A tryptophan on a helical face of the target, an ECF-type RNA polymerase sigma factor from Sphingomonadales, is the landmark of this site. It shares the surface with other nonpolar side chains, a glutamine and several charged residues. The binder is a nanobody of 126 residues.

Target sequence: MTATGPEELKLLVREGDRRAFDELVKIEGTRQLAIATRALHNRELAEDAVQDAFASAWIARRRFDVSRPFGAWITRITLNKCRDIQRRNAVRNLFWMQKTYDDPTVPDESPDPEQTASDRAQLKRVEAEIEALPRKLRDALLLTTIDGFSYADAASILKVSPKTIEMRTYHARKRLKTALQEI

Starting nanobody: QVQLQESGGGLVQAGGSLRLSCAASGGISSVRAMAWFRQAPGKAREFAAGISTSGGATDYEDSVKGRFTISRDNAKNTMYLQMNSLKPEDTAVYYCAATRYTNRPIWWLSSLYAYWGKGTQVTVSS

All structures and binding effects described here are computed rather than measured. Numbering runs sequentially along each chain and follows no antibody scheme.

The starting nanobody engages the target almost entirely through CDR3, apart from a salt bridge between framework residue E61 and target R18. Each round makes substitutions in the template, the best design so far.

## Round 1: N103T/L109D

Binder N103 lies against target Q51 and A55, with a backbone hydrogen bond to Q51 and a hydrogen bond to D52. Binder L109 rests on target F21, D22 and V25. The predicted effect of N103T/L109D on binding is strongly unfavorable, and the template stays.

The variant cannot be placed reliably on the target. Burying a charge near target F21 and the acidic D22 is a plausible cost, but the two substitutions are not tested separately.

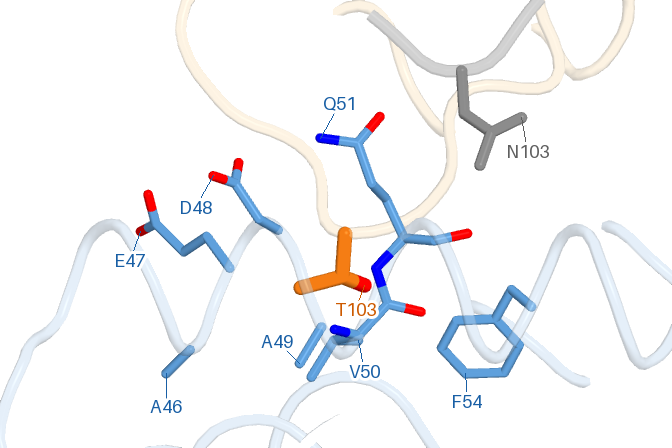
N103T near target E47, D48 and Q51, with the variant laid onto the template's pose, the old side chain gray, the new one orange and target residues blue. The close-ups each come from a single predicted structure, whose polar contacts are dashed; only those that persist from model to model count as bonds in the text.

## Round 2: R100I

Binder R100 forms a salt bridge with target E47. In the R100I variant, the modelled hold on the target is far weaker, so arginine remains.

No dependable structure of the complex emerges. Isoleucine has neither the reach nor the charge of arginine, which probably makes it a poor match for this acidic patch.

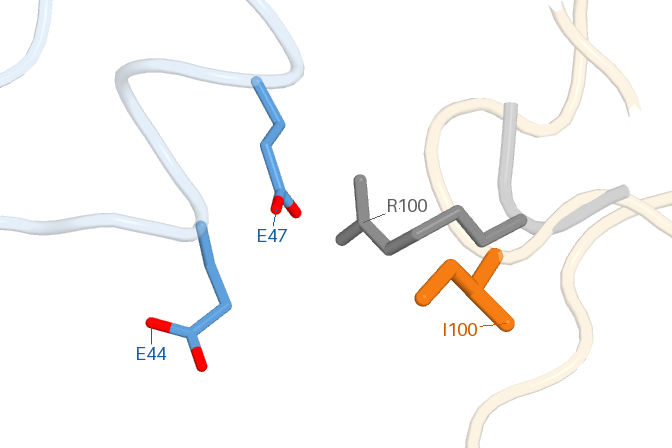
R100I with target E44 and E47.

## Round 3: P105E/S111E

Binder P105 contacts target I59, while binder S111 hydrogen-bonds to target D22 through both backbone and side chain. Changing both to glutamate leaves the predicted hold neither appreciably tighter nor looser, and the pair is not adopted.

E105 gains a backbone hydrogen bond to target W58 and a salt bridge to target R61. E111 lies against target V25 and K26, but loses the hydrogen bonds and brings its negative charge close to D22. Binder R100 also loses its salt bridge, and binder N103 its contact with target A55. Gains and losses may roughly cancel.

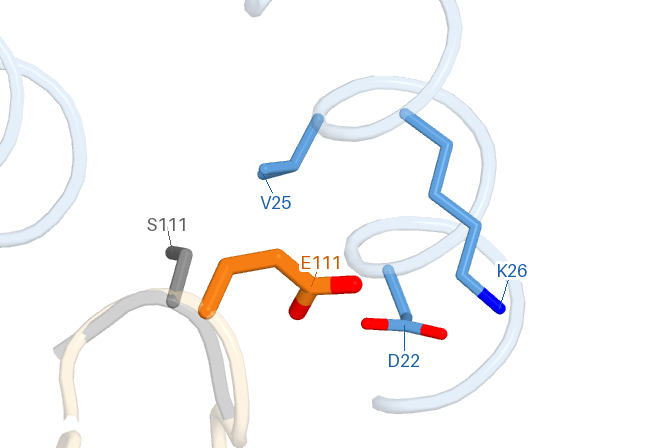
S111E with target D22, V25 and K26, the old binder laid onto the new pose.

## Round 4: L109T/S110K

Binder L109 touches target F21, D22 and V25, and its neighbor S110 makes backbone and side-chain hydrogen bonds to D22. Next to the template, L109T/S110K is predicted to bind about equally well, and the template is retained.

T109 reaches the same residues as leucine, and K110 keeps the backbone hydrogen bond. The serine hydroxyl therefore seems dispensable, at least in this pairing.

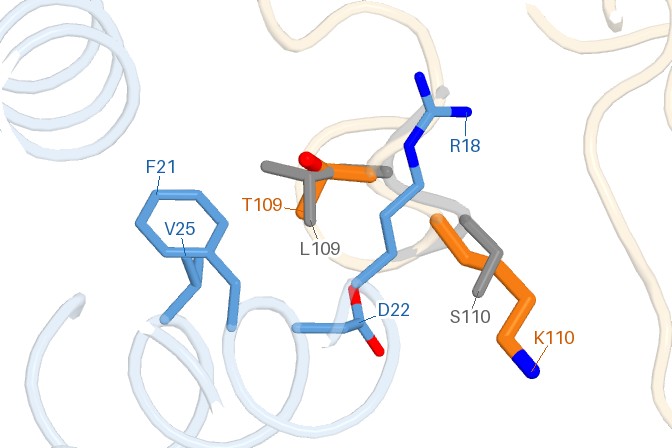
L109T/S110K with target R18, F21, D22 and V25.

## Round 5: Y101V/N103I

Binder Y101 leans on target Q51, while binder N103 hydrogen-bonds to target Q51 and D52 and touches A55. The computed verdict on Y101V/N103I is that binding worsens, and both substitutions are dropped.

V101 contacts target E47 and Q51, but I103 only grazes Q51. The loss of the asparagine's contacts may be responsible, although a contribution from valine cannot be excluded.

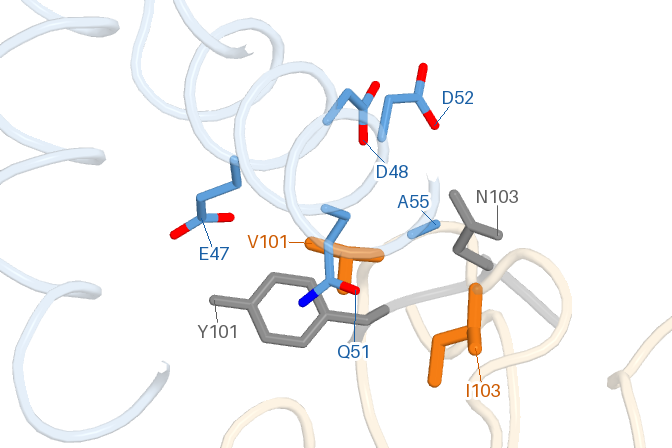
Y101V/N103I with target E47, Q51, D52 and A55.

## Round 6: T102G/P105N

Binder T102 makes a backbone hydrogen bond to target Q51, and binder P105 sits against target I59. T102G/P105N is predicted to favor association with the target, and this variant becomes the template.

G102 keeps the hydrogen bond, whereas N105 merely brushes target A55. Elsewhere, binder I106 gains contact with target Q51 and binder L112 with target V25, while binder N103 leaves A55. Adding a glycine and removing a proline may let the loop settle more closely, though neither change can be credited alone.

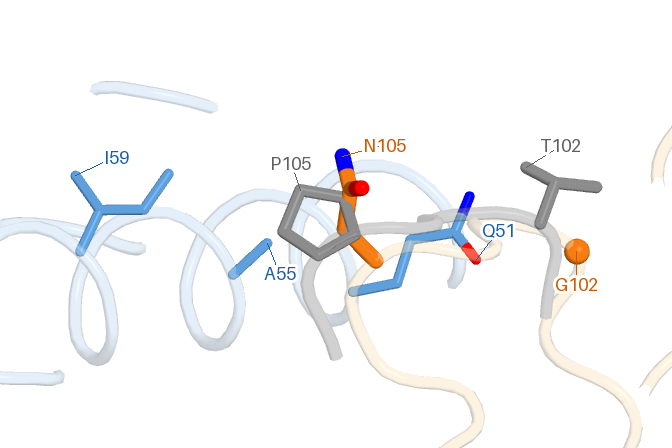
T102G/P105N with target Q51, A55 and I59.

## Round 7: S110I

Binder S110 hydrogen-bonds to target D22 through its backbone and hydroxyl. S110I has an unfavorable computed effect on binding and is set aside.

I110 scarcely reaches D22, and the contacts of binder Y101 with target E47 and binder L112 with target V25 disappear. Lysine preserves the backbone hydrogen bond in round 4, so the likely problem is that a branched side chain displaces the backbone.

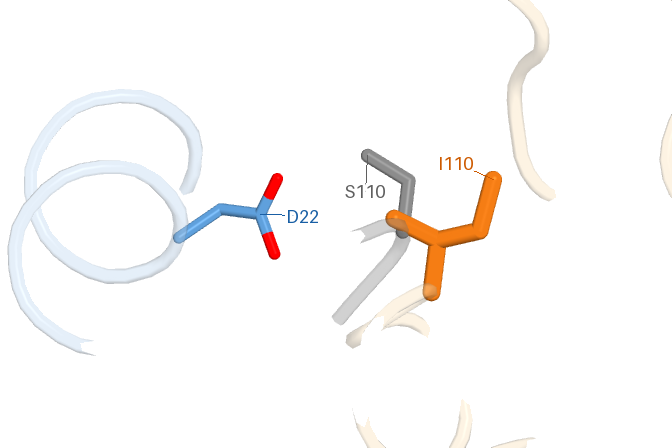
S110I with target D22.

## Round 8: S111H

In the current template, binder S111 hydrogen-bonds to target D22 and touches target K26. The S111H variant is expected to hold the target more weakly, so serine stays.

H111 lies against D22 and K26 without hydrogen bonding. That loss or the ring's bulk may explain the result. Glutamate also forfeits the bonds in round 3 at little net cost, but its partner substitution could be compensating there.

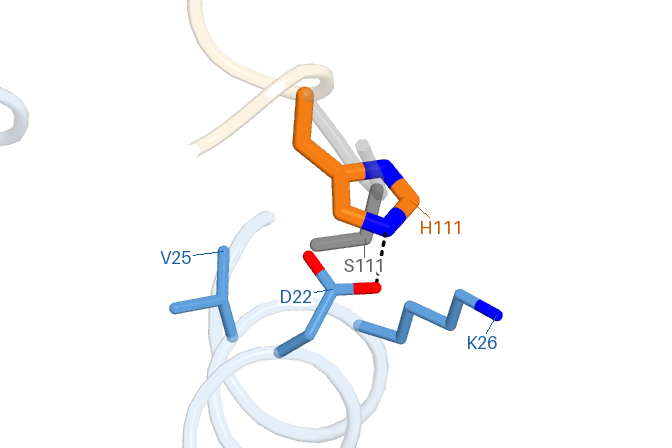
S111H with target D22, V25 and K26.

## Round 9: L109F

Binder L109 fits against target F21, D22 and V25. With the change to phenylalanine, the modelled hold becomes looser, and leucine is kept.

F109 retains F21 and D22 but leaves V25 for target R18 and W58. Binder W108 in turn loses contact with target F21 and W58, suggesting that the new ring competes with its neighbor for the same surface.

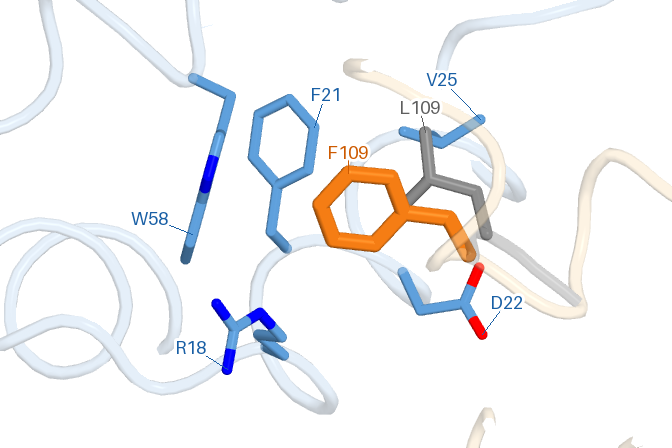
L109F with target R18, F21, D22, V25 and W58.

## Round 10: L109N

Asparagine now replaces the same leucine beside target F21, D22 and V25. Compared with the template, L109N is predicted to bind far worse and is discarded.

The binding geometry is too uncertain to assign contacts. Asparagine is close to leucine in shape, so polarity is the likely cause. Threonine, tolerated in round 4, at least offers a methyl group to this largely nonpolar surface.

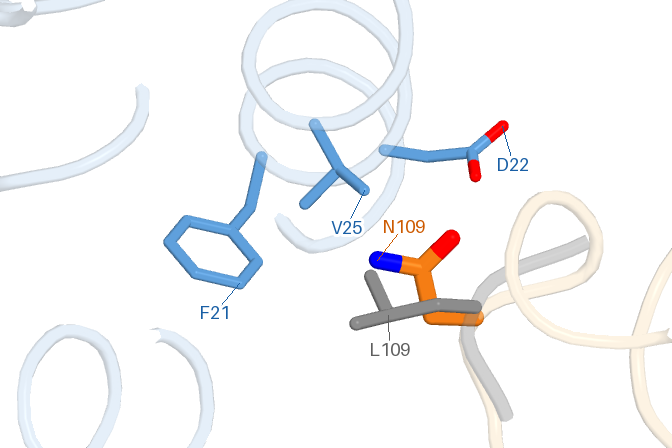
L109N with target F21, D22 and V25.

## Round 11: W108Y

Binder W108 nestles against target R18, F21 and W58. The verdict for W108Y is much worse predicted binding, and the template stands.

No trustworthy placement is found for this variant. Tyrosine changes the ring's size and adds a hydroxyl, which might be buried without a hydrogen-bonding partner.

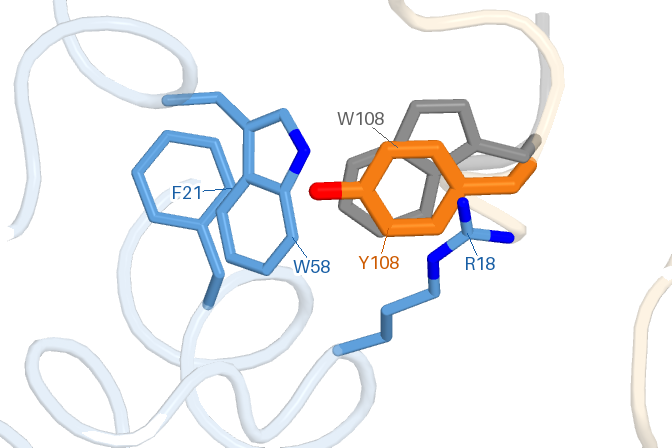
W108Y with target R18, F21 and W58.

## Round 12: W108F

Phenylalanine takes the place of the same binder tryptophan against target R18, F21 and W58. For association with the target, W108F is computed to be favorable, and it joins the template.

F108 keeps the same neighbors. New salt bridges link binder D59 to target R18 and binder R100 to target D48, while R100 loses its packing against target E47 and binder N103 releases target Q51. A smaller ring may allow the nanobody to seat differently. Since tyrosine differs only by its hydroxyl, that group is the probable liability in round 11.

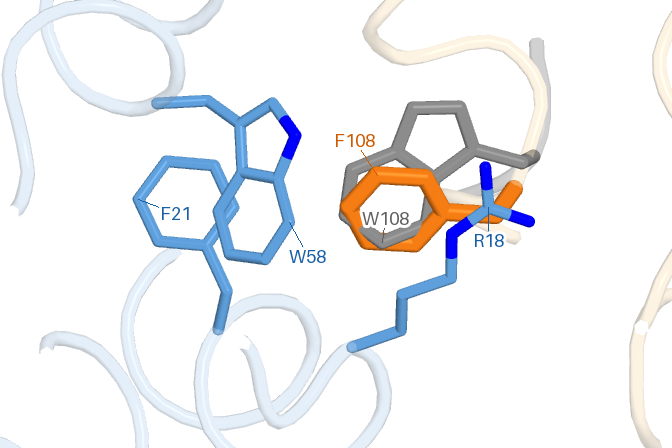
W108F with target R18, F21 and W58.

## Round 13: Y101M

Binder Y101 rests on target Q51. The predicted effect of Y101M on binding is favorable, and methionine is carried forward.

M101 still contacts Q51, and farther along the loop, binder S111 and L112 regain contact with target K26 and V25, respectively. A flexible side chain may ease the loop's fit, but the local contacts do not explain the gain.

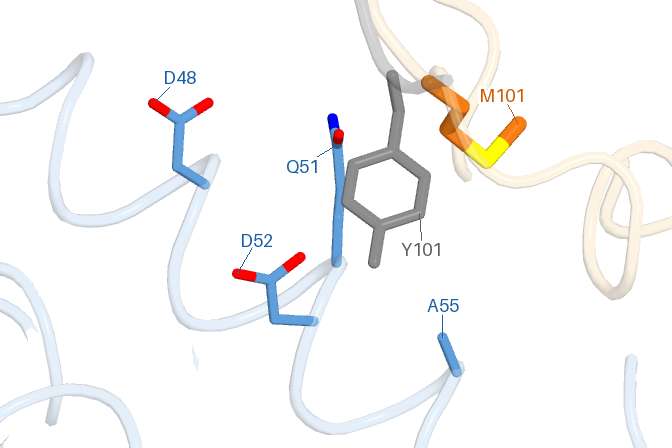
Y101M with target D48, Q51, D52 and A55.

## Round 14: A114G

Binder A114, in CDR3, has no persistent contact with the target. In the A114G variant, the modelled hold is essentially unchanged, and alanine remains.

Glycine makes no lasting contact either, so the methyl group probably contributes little to recognition.

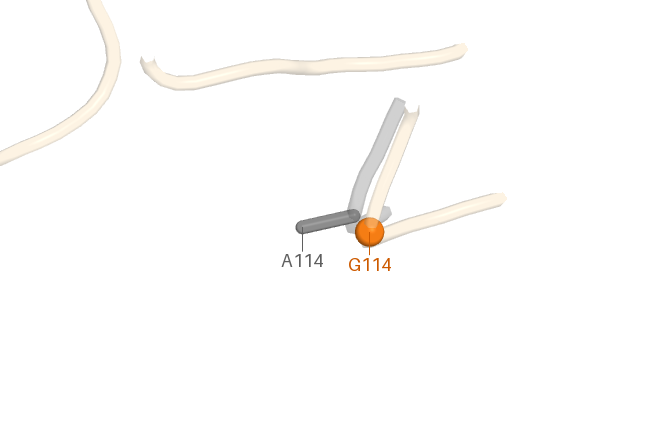
A114G, with no target residue near enough to be drawn.

## Round 15: D59E

Binder D59, in CDR2, forms a salt bridge with target R18. Lengthening it to glutamate leaves the predicted hold about as tight as before, and the template keeps aspartate.

E59 makes no stable contact with the target. However, binder R32 gains a salt bridge to target D48, binder N103 touches target A55, and binder S111 recovers a backbone hydrogen bond to target D22. These gains may offset the lost bridge.

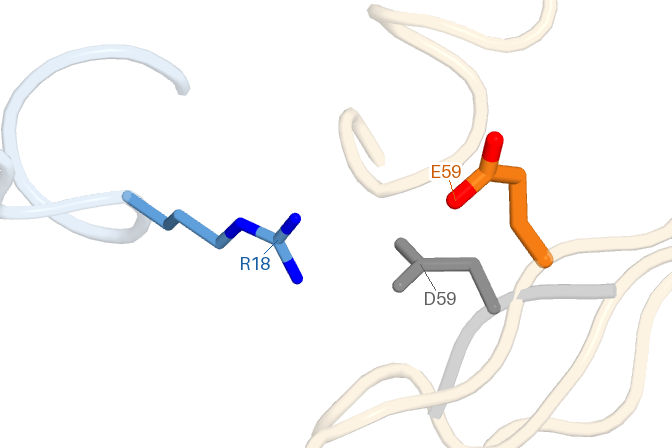
D59E with target R18.

## The resulting design

The best design overall is Y101M/T102G/P105N/W108F, which is predicted to bind far better than the starting nanobody and has a confidently modelled interface.

Final nanobody: QVQLQESGGGLVQAGGSLRLSCAASGGISSVRAMAWFRQAPGKAREFAAGISTSGGATDYEDSVKGRFTISRDNAKNTMYLQMNSLKPEDTAVYYCAATRMGNRNIWFLSSLYAYWGKGTQVTVSS

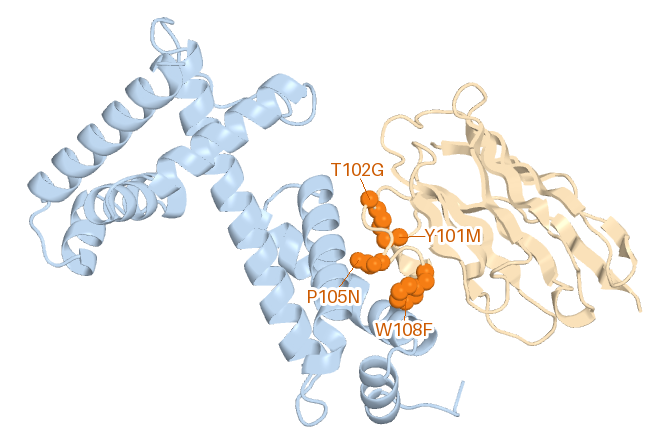
The final complex, with the target pale blue, the binder pale orange and the side chains that differ from the start as orange spheres.

## What the target asks of a binder

The predictions favor a nonpolar core at binder positions 108 and 109. At 108, phenylalanine suits target R18, F21 and W58 better than tryptophan, and tyrosine is strongly disfavored. At 109, leucine suits target F21 and V25, and threonine is tolerated alongside S110K. Phenylalanine, asparagine and probably aspartate are best avoided there. Binder I106 extends the packing to target Q51 and A55, and binder L112 to target V25.

Beside this core, the predictions favor a backbone hydrogen bond from binder position 110 to target D22, with serine preferred to isoleucine at 110 and to histidine at 111. Methionine at 101 fits against target Q51, and the glycine and asparagine pair at 102 and 105 appears to help through the shape of the loop.

At the rim, the favored design matches charges: binder R100 faces target E47 and D48, binder D59 and E61 face target R18, and binder E46 faces target R19. Position 59 accepts either acidic side chain, whereas exchanging the long, positive arginine at 100 for isoleucine carries a large predicted cost.